# Editing a nanobody against a bacterial NIPSNAP family protein

The target was a bacterial NIPSNAP family protein, or possibly one domain of it. The site was a surface of helices, strand and loop that mixed charged side chains with aromatic ones.

Target sequence: MLKWKVAAILGVAFGLAGTMWGYAQQRQAPRFYELRTYTASPDRMDKLLARFRNHTTKLFEKHGMTNIGYWTAANGENADRTLIYIMAYPSREAREASWKAFGADPVWQKVAADSQADGVRLAEKVESRYMVPTDFSPMK

Starting nanobody: QVQLVESGGGLVQPGRSLRLSCAASGYILSGNSVAWYRQAPGKQRELVASIESDGYISYADSVKGRFTISRDNGKNTVYLQMNSLKPEDTAVYYCNVDYNAYWGQGTQVTVSS

In silico complex, binder last:
């Protein structure tokens, strides 16, 4: 009698714990994504790429921004000066916190200043599009 | 070349208001992230307020309820309305586009009795 009640209690607790973990995982919000397009200033594409390769990608990860991928344009106007990349964040609110922390990071501020010490911005144009995954996206 | 010009700073008494302007040339502000930062002597530059490309607005806790960021697309200008100013709001104020960390001279705000 006591052994049976203990087994039933343990079985129910195990089943409820598994169900609660399943619900928690299913209820997690999908990640928030951002498509960013840079047009480098004339004669600055190599410097822009080097700044990303050596500094910016690491600084993004430092501040909780996930690097998804980096591309140059294969066609279109200014393709030879176009850098395209996608970032992921846990949420829109996390994106805001991460960018504010990145913008205030003294390491980033020095990197940006040094790479633009001749007074020319490396990127003359920056475009951004926010994206959320569809239910059929493999990446969430 | 992109140019951003901050203006509207000055010396004011505590409790008064100022409106700062960030005007751009060679760049369209309405599609981009614009942020106001401030730097007091001997301190790190800190974010005060931001407006993102889609209109999402954020404020530092120290200015919430007192400061309002806004954008006038027709004038390619972003504003910071600063109400109920306190001595601790004394700083040079800078606007910045897309978190580039390329700073101009800014505009001085001094709150003193």

Numbering runs sequentially along each chain, not by an antibody scheme. All structures and outcomes here were predicted by computer, and none was tested experimentally.

In the starting design, the binder's CDR2 loop faced target R92, R95, E96 and K100, while CDR3 reached from target W99 to V126 and CDR1 lay near target E124 and V126. Each variant was made from the best design so far and compared with it.

## Y27F + Y102V

Binder Y27, in CDR1, lay against target E124 and hydrogen-bonded to the V126 backbone. Binder Y102, in CDR3, touched target G119 and R121 and hydrogen-bonded to the G119 backbone.

The pair seemed to help predicted binding, and both edits were kept. Binder F27 had no lasting contact, and V102 rested on target Q116. The tyrosines' hydrogen bonds were apparently dispensable, but the contacts did not explain the gain.

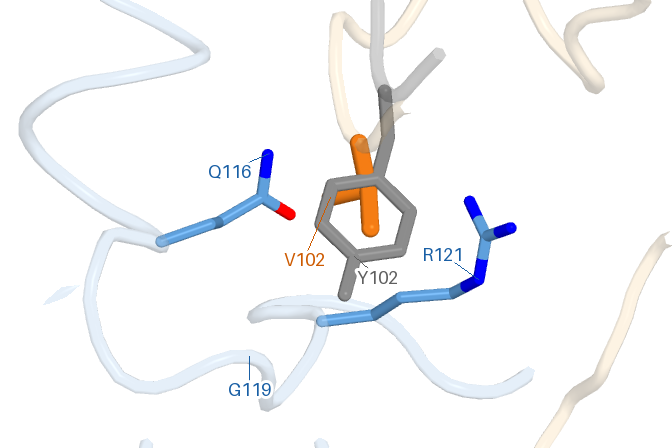
Y102V beside target Q116, G119 and R121, with the old side chain gray, the new one orange and target residues blue. Dashes in these pictures mark polar contacts in a single prediction; a bond that most other predictions lack is treated as absent in the text.

## Y56L + Y99S

Binder Y56, in CDR2, lay against target R92 and E96. Binder Y99, in CDR3, touched target W99 and made a backbone hydrogen bond to W108.

In the model, this was a strongly affinity-reducing change. No reliable placement of the binder emerged. Losing two broad aromatic surfaces probably removed important packing, though their shares could not be separated.

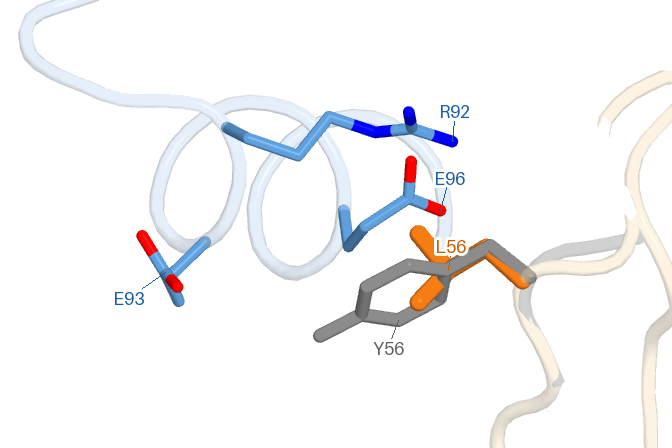
Y56L near target R92, E93 and E96, overlaid on the earlier design's pose.

## D54Q

Binder D54, in CDR2, formed a salt bridge with target R92 and touched Y130.

The prediction was much weaker binding. The binder shifted, and its Q54 met target S128 instead. Glutamine is longer and uncharged, so the lost salt bridge had probably helped hold CDR2 in position.

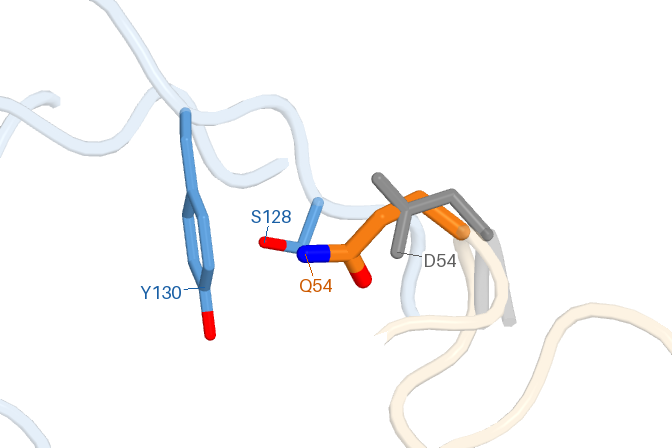
D54Q near target S128 and Y130, with the old binder overlaid on the new pose.

## I28D + N100D

Binder I28, in CDR1, had no lasting contact. Binder N100, in CDR3, only grazed target Q116 and R121.

These edits appeared to improve modelled binding and were carried forward. Binder D100 formed a salt bridge with target R51, lay against W108 and hydrogen-bonded to Q116, while binder D28 remained out of contact. Adding charge to an almost unchanged shape at position 100 is the likelier explanation, although neither edit was tried alone.

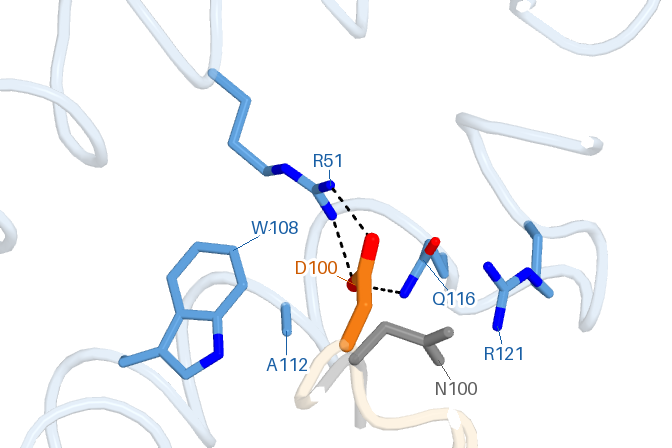
N100D among target R51, W108, A112, Q116 and R121.

## E52I + V97F

Binder E52, in CDR2, formed a salt bridge with target R95, despite the nearby negative charge of E96. Binder V97, in CDR3, brushed target R121.

The variant was computed to lower affinity sharply. Binder I52 met target Y130 and binder F97 met R121, but the R95 bridge vanished. So did the bridge from binder D98 to target R121 and the contacts of framework Y37 with target G103. New hydrophobic packing apparently could not repay these losses.

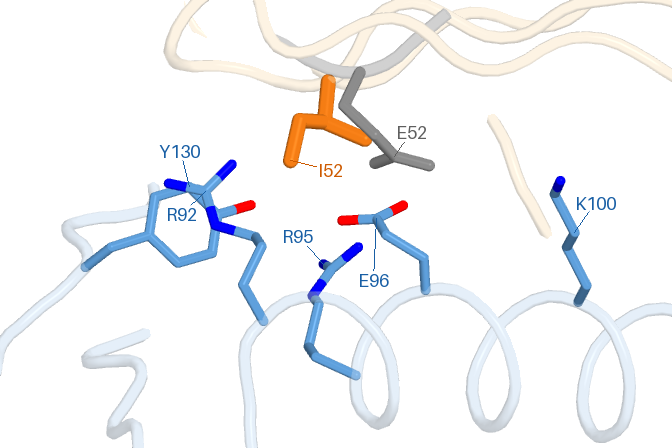
E52I among target R92, R95, E96, K100 and Y130.

## Y99N + D100Y

Binder Y99 touched target W99 and G103, and its backbone bonded to W108. Binder D100 engaged target R51, W108 and Q116.

The predicted call was a large loss of binding, with no dependable model of the complex. A ring at position 100 presumably could not stand in for the one removed at 99, and it also cost the charge that paired with target R51.

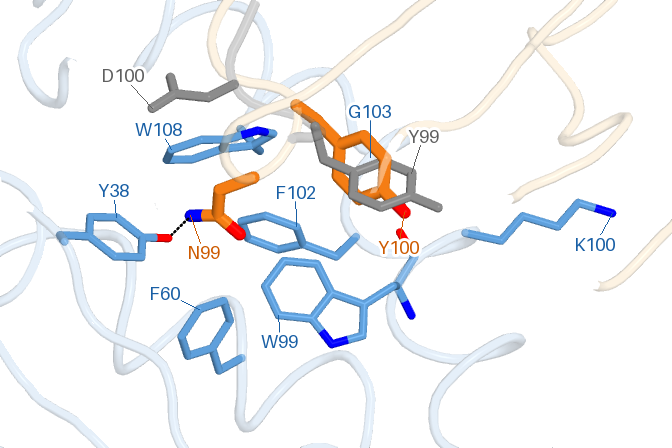
Y99N + D100Y near target Y38, F60, W99, K100, F102, G103 and W108.

## S53N

Binder S53, in CDR2, made only glancing contact with target S128 and Y130.

This edit seemed not to matter for predicted binding and was not kept. Binder N53 hydrogen-bonded to target Y130 and the S128 backbone. Such bonds may merely replace bonds to water, bringing little net benefit.

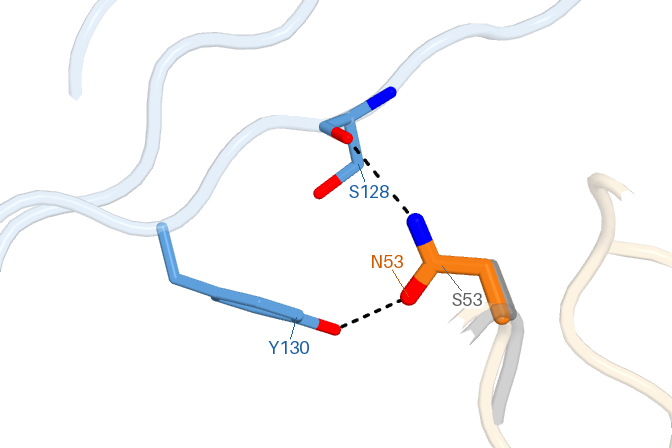
S53N beside target S128 and Y130.

## F27L + Y56L

Binder F27 had no lasting contact, whereas binder Y56 rested on target R92 and E96.

Modelled affinity fell steeply. Binder L27 skimmed target R121 and E124, and binder L56 still touched R92 and E96. The contacts offered no clear explanation, though leucine may have covered those side chains less well than a ring.

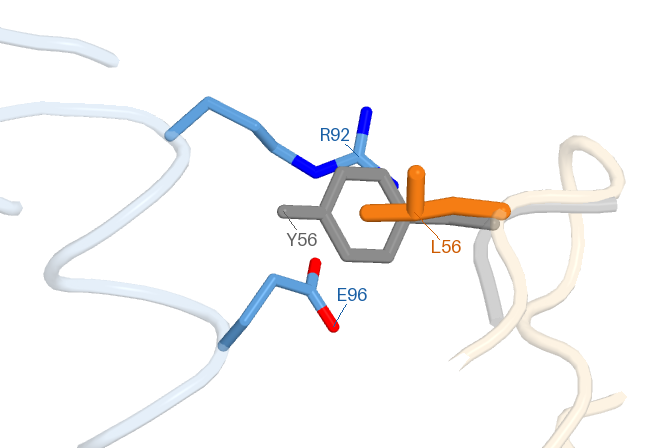
Y56L beside target R92 and E96.

## Y56A + S58P

Both edits fell in CDR2, where Y56 contacted target R92 and E96, and S58 contacted target K100.

The prediction was far poorer binding, and the binder could not be placed reliably. Alanine removes nearly all of tyrosine's packing surface, while proline restricts the backbone. Either could have unsettled the loop.

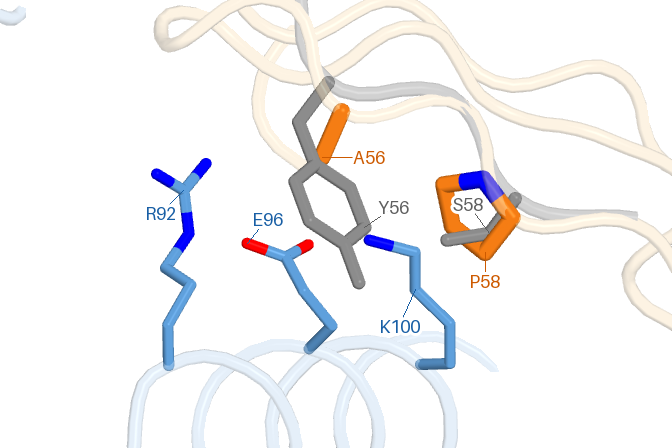
Y56A + S58P near target R92, E96 and K100, overlaid on the earlier design's pose.

## Y56D + Y99W

Binder Y56 lay on target R92 and E96. Binder Y99 lay on target W99 and G103, with its backbone bonded to W108.

Together, the edits seemed to hurt predicted binding badly, leaving no trustworthy arrangement of the complex. Aspartate may have been repelled by target E96, and tryptophan may have been too bulky, but the pairing left the cause open.

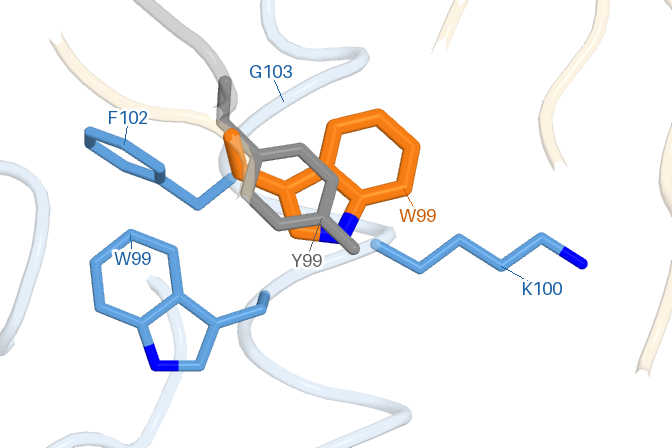
Y99W near target W99, K100, F102 and G103.

## F27Q + S50G

Binder F27 made no lasting contact, and binder S50, in CDR2, lightly touched target K100.

This was an affinity-reducing change in the model. Binder Q27 grazed target E124, and G50 made no stable contact. Binder D100 switched its salt bridge from target R51 to R121, and framework W103 left target Q109. The cost may therefore have come indirectly, through a change in how CDR3 sat.

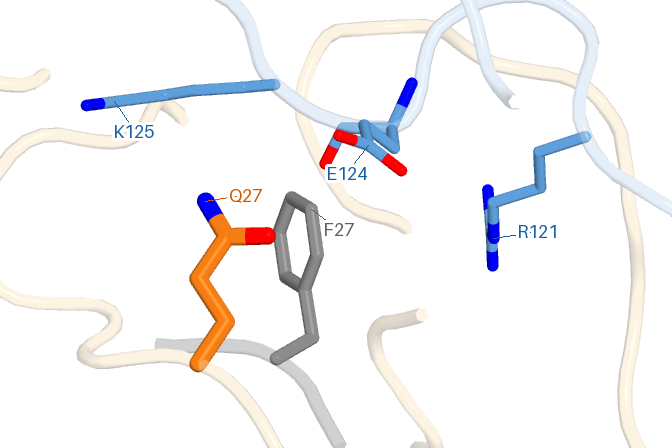
F27Q near target R121, E124 and K125.

## S53L + D98W

Binder S53 brushed target S128 and Y130. Binder D98, in CDR3, formed a salt bridge with target R121 and touched V126.

The predicted result was a severe drop in binding. Binder L53 reached target V126 and E127, but W98 found no stable partner, and binder Y37 lost target G103. Binder D100 paired with target R121, which apparently did not compensate for losing the aspartate at 98.

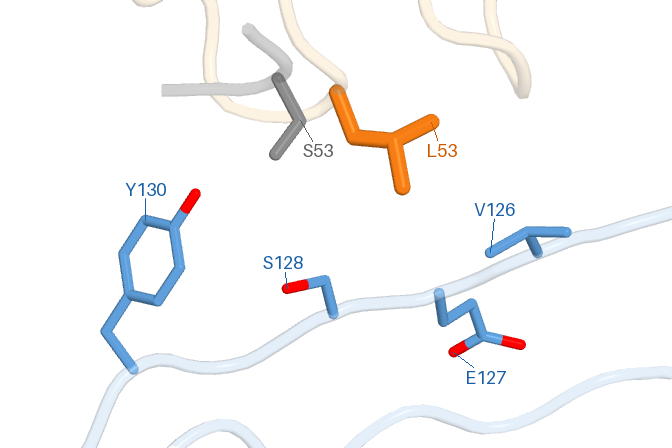
S53L near target V126, E127, S128 and Y130.

## Y56L

Here the replacement of binder Y56, which lay against target R92 and E96, was made alone.

It appeared to damage modelled binding heavily, even though leucine touched the same residues. This single edit was thus enough for a loss like those of the earlier pairs containing it. A flat, polarizable ring probably suits arginine and glutamate side chains better than a branched aliphatic group does.

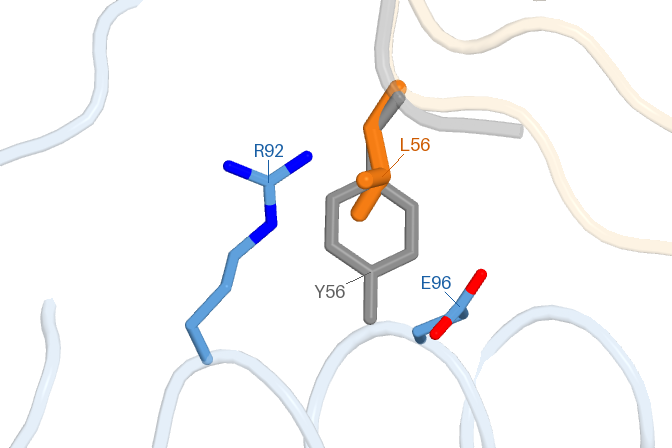
Y56L next to target R92 and E96.

## N32M + S50E

Binder N32, in CDR1, grazed target V126, and binder S50 grazed target K100.

Computed affinity was much lower. Binder M32 only skimmed the stretch from target R121 to V126, while binder E50 sat near the like charge of target E96. Binder D98 traded target R121 for R36, and binder Y37 lost target G103. Charge repulsion plausibly contributed to the disruption.

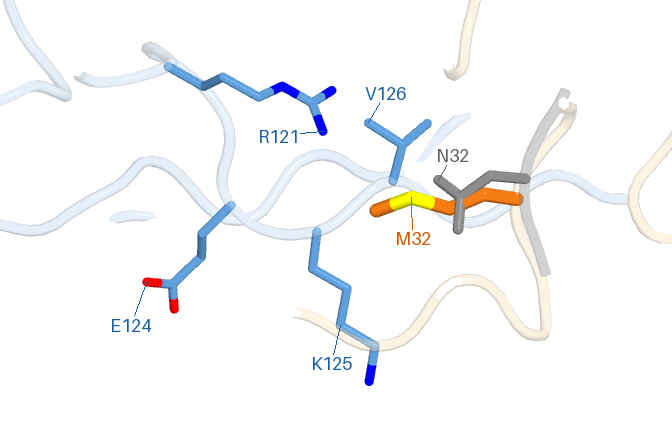
N32M near target R121, E124, K125 and V126.

## N32S + E52L

Binder N32 lightly touched target V126, and binder E52 was paired with target R95.

The call was a large reduction in predicted binding. Binder S32 hydrogen-bonded to the target's V126 backbone, and L52 rested on target R95, E96 and Y130. As in the E52I variant, the R95 bridge was gone, along with the links from binder Y37 and D98 to target G103 and R121. The repeat suggested that the charge at 52 helped position the whole binder, although both variants carried a second edit.

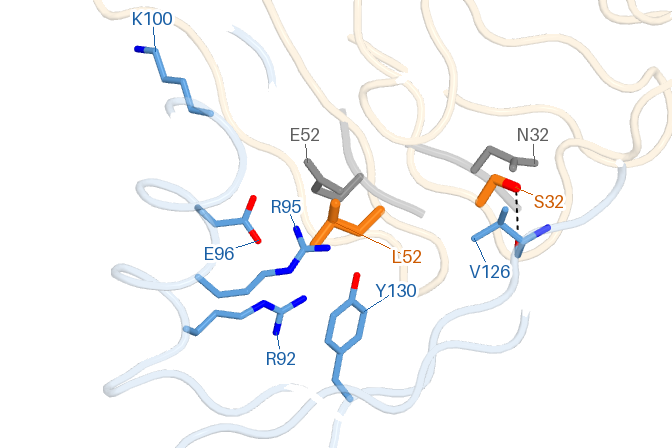
N32S + E52L near target R92, R95, E96, K100, V126 and Y130.

## A101G

Binder A101, in CDR3, hydrogen-bonded through its backbone to target Q116.

The edit seemed to help predicted binding and was kept. Binder G101 only brushed target Q116 and R121. Binder D100 and V102 also lost contacts with Q116, though D100 had a backbone hydrogen bond to it afterward. The contacts did not explain the gain, but glycine may have eased crowding or allowed a more favorable turn.

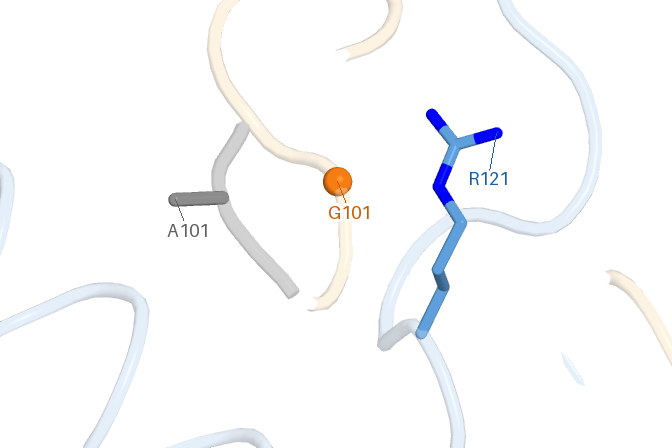
A101G near target R121.

## D54W + G101L

Binder D54 formed a salt bridge with target R92, and binder G101 lay lightly against target Q116 and R121.

In the model, the pair reduced affinity greatly. Binder W54 met target E96 and Y130, and L101 met target W108, Q109 and A112. However, the binder shifted, its Y56 leaving target R92 and its D100 leaving W108. As with D54Q, the missing charge was a likely cause, perhaps compounded by bulk.

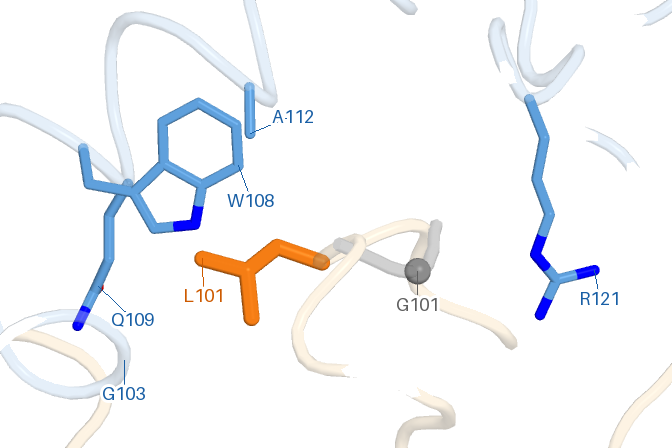
G101L near target G103, W108, Q109, A112 and R121.

## D100E + G101S

Binder D100 paired with target R51, touched W108 and bonded through its backbone to Q116. Binder G101 grazed target Q116 and R121.

Predicted binding was far weaker. Binder E100 kept the R51 bridge but lost the other contacts, S101 touched target A112, and binder W103 left target Q109. The loop may have needed aspartate's short reach, glycine's flexibility, or both.

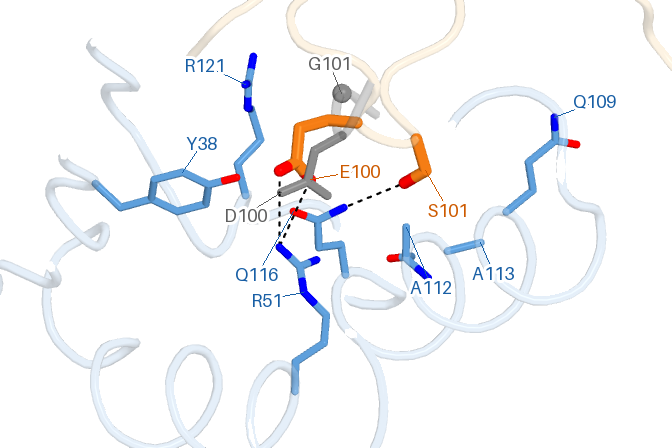
D100E + G101S among target Y38, R51, Q109, A112, A113, Q116 and R121.

## The resulting design

The best design overall was the A101G variant, which carried Y27F + I28D + N100D + A101G + Y102V. It was predicted to bind far better than the starting nanobody, and its interface was modelled with confidence.

Final sequence: QVQLVESGGGLVQPGRSLRLSCAASGFDLSGNSVAWYRQAPGKQRELVASIESDGYISYADSVKGRFTISRDNGKNTVYLQMNSLKPEDTAVYYCNVDYDGVWGQGTQVTVSS

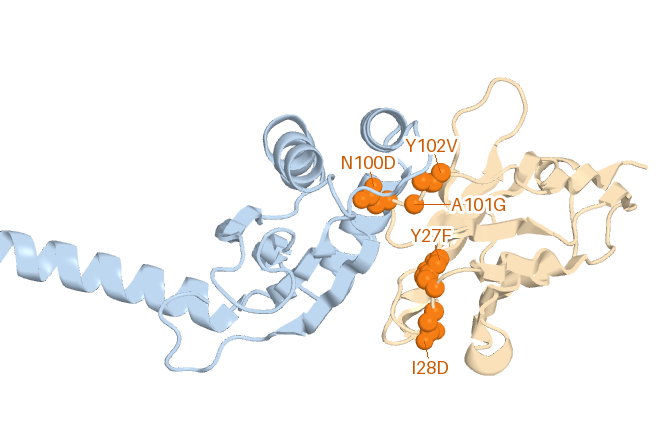
The whole final complex, with the target pale blue, the binder pale orange and side chains that differ from the start as orange spheres.

## What this target wants from a binder

The predictions favored acidic side chains facing the target's arginines: binder E52 with R95 (and K100), D54 with R92, D98 with R121 and D100 with R51. Only position 54 was tested by a single edit, so the others rest on paired edits and modelled contacts.

They also favored tyrosine at binder 56, against target R92 and E96, and at binder 99, against target W99, K100 and G103. The evidence was firmer for 56, since 99 never changed alone. Glycine was preferred at binder 101, and valine was accommodated at 102. Framework Y37 and W103 supported the interface at target G103 and Q109, while CDR1 made no lasting contact in the final model.

The predictions argued against trading these charges for hydrophobic bulk, removing the ring at 56, adding an acid at binder 50 near target E96, or enlarging binder 100 and 101. Extra contacts alone were a poor guide: the models favored keeping the salt bridges and aromatic packing in place together.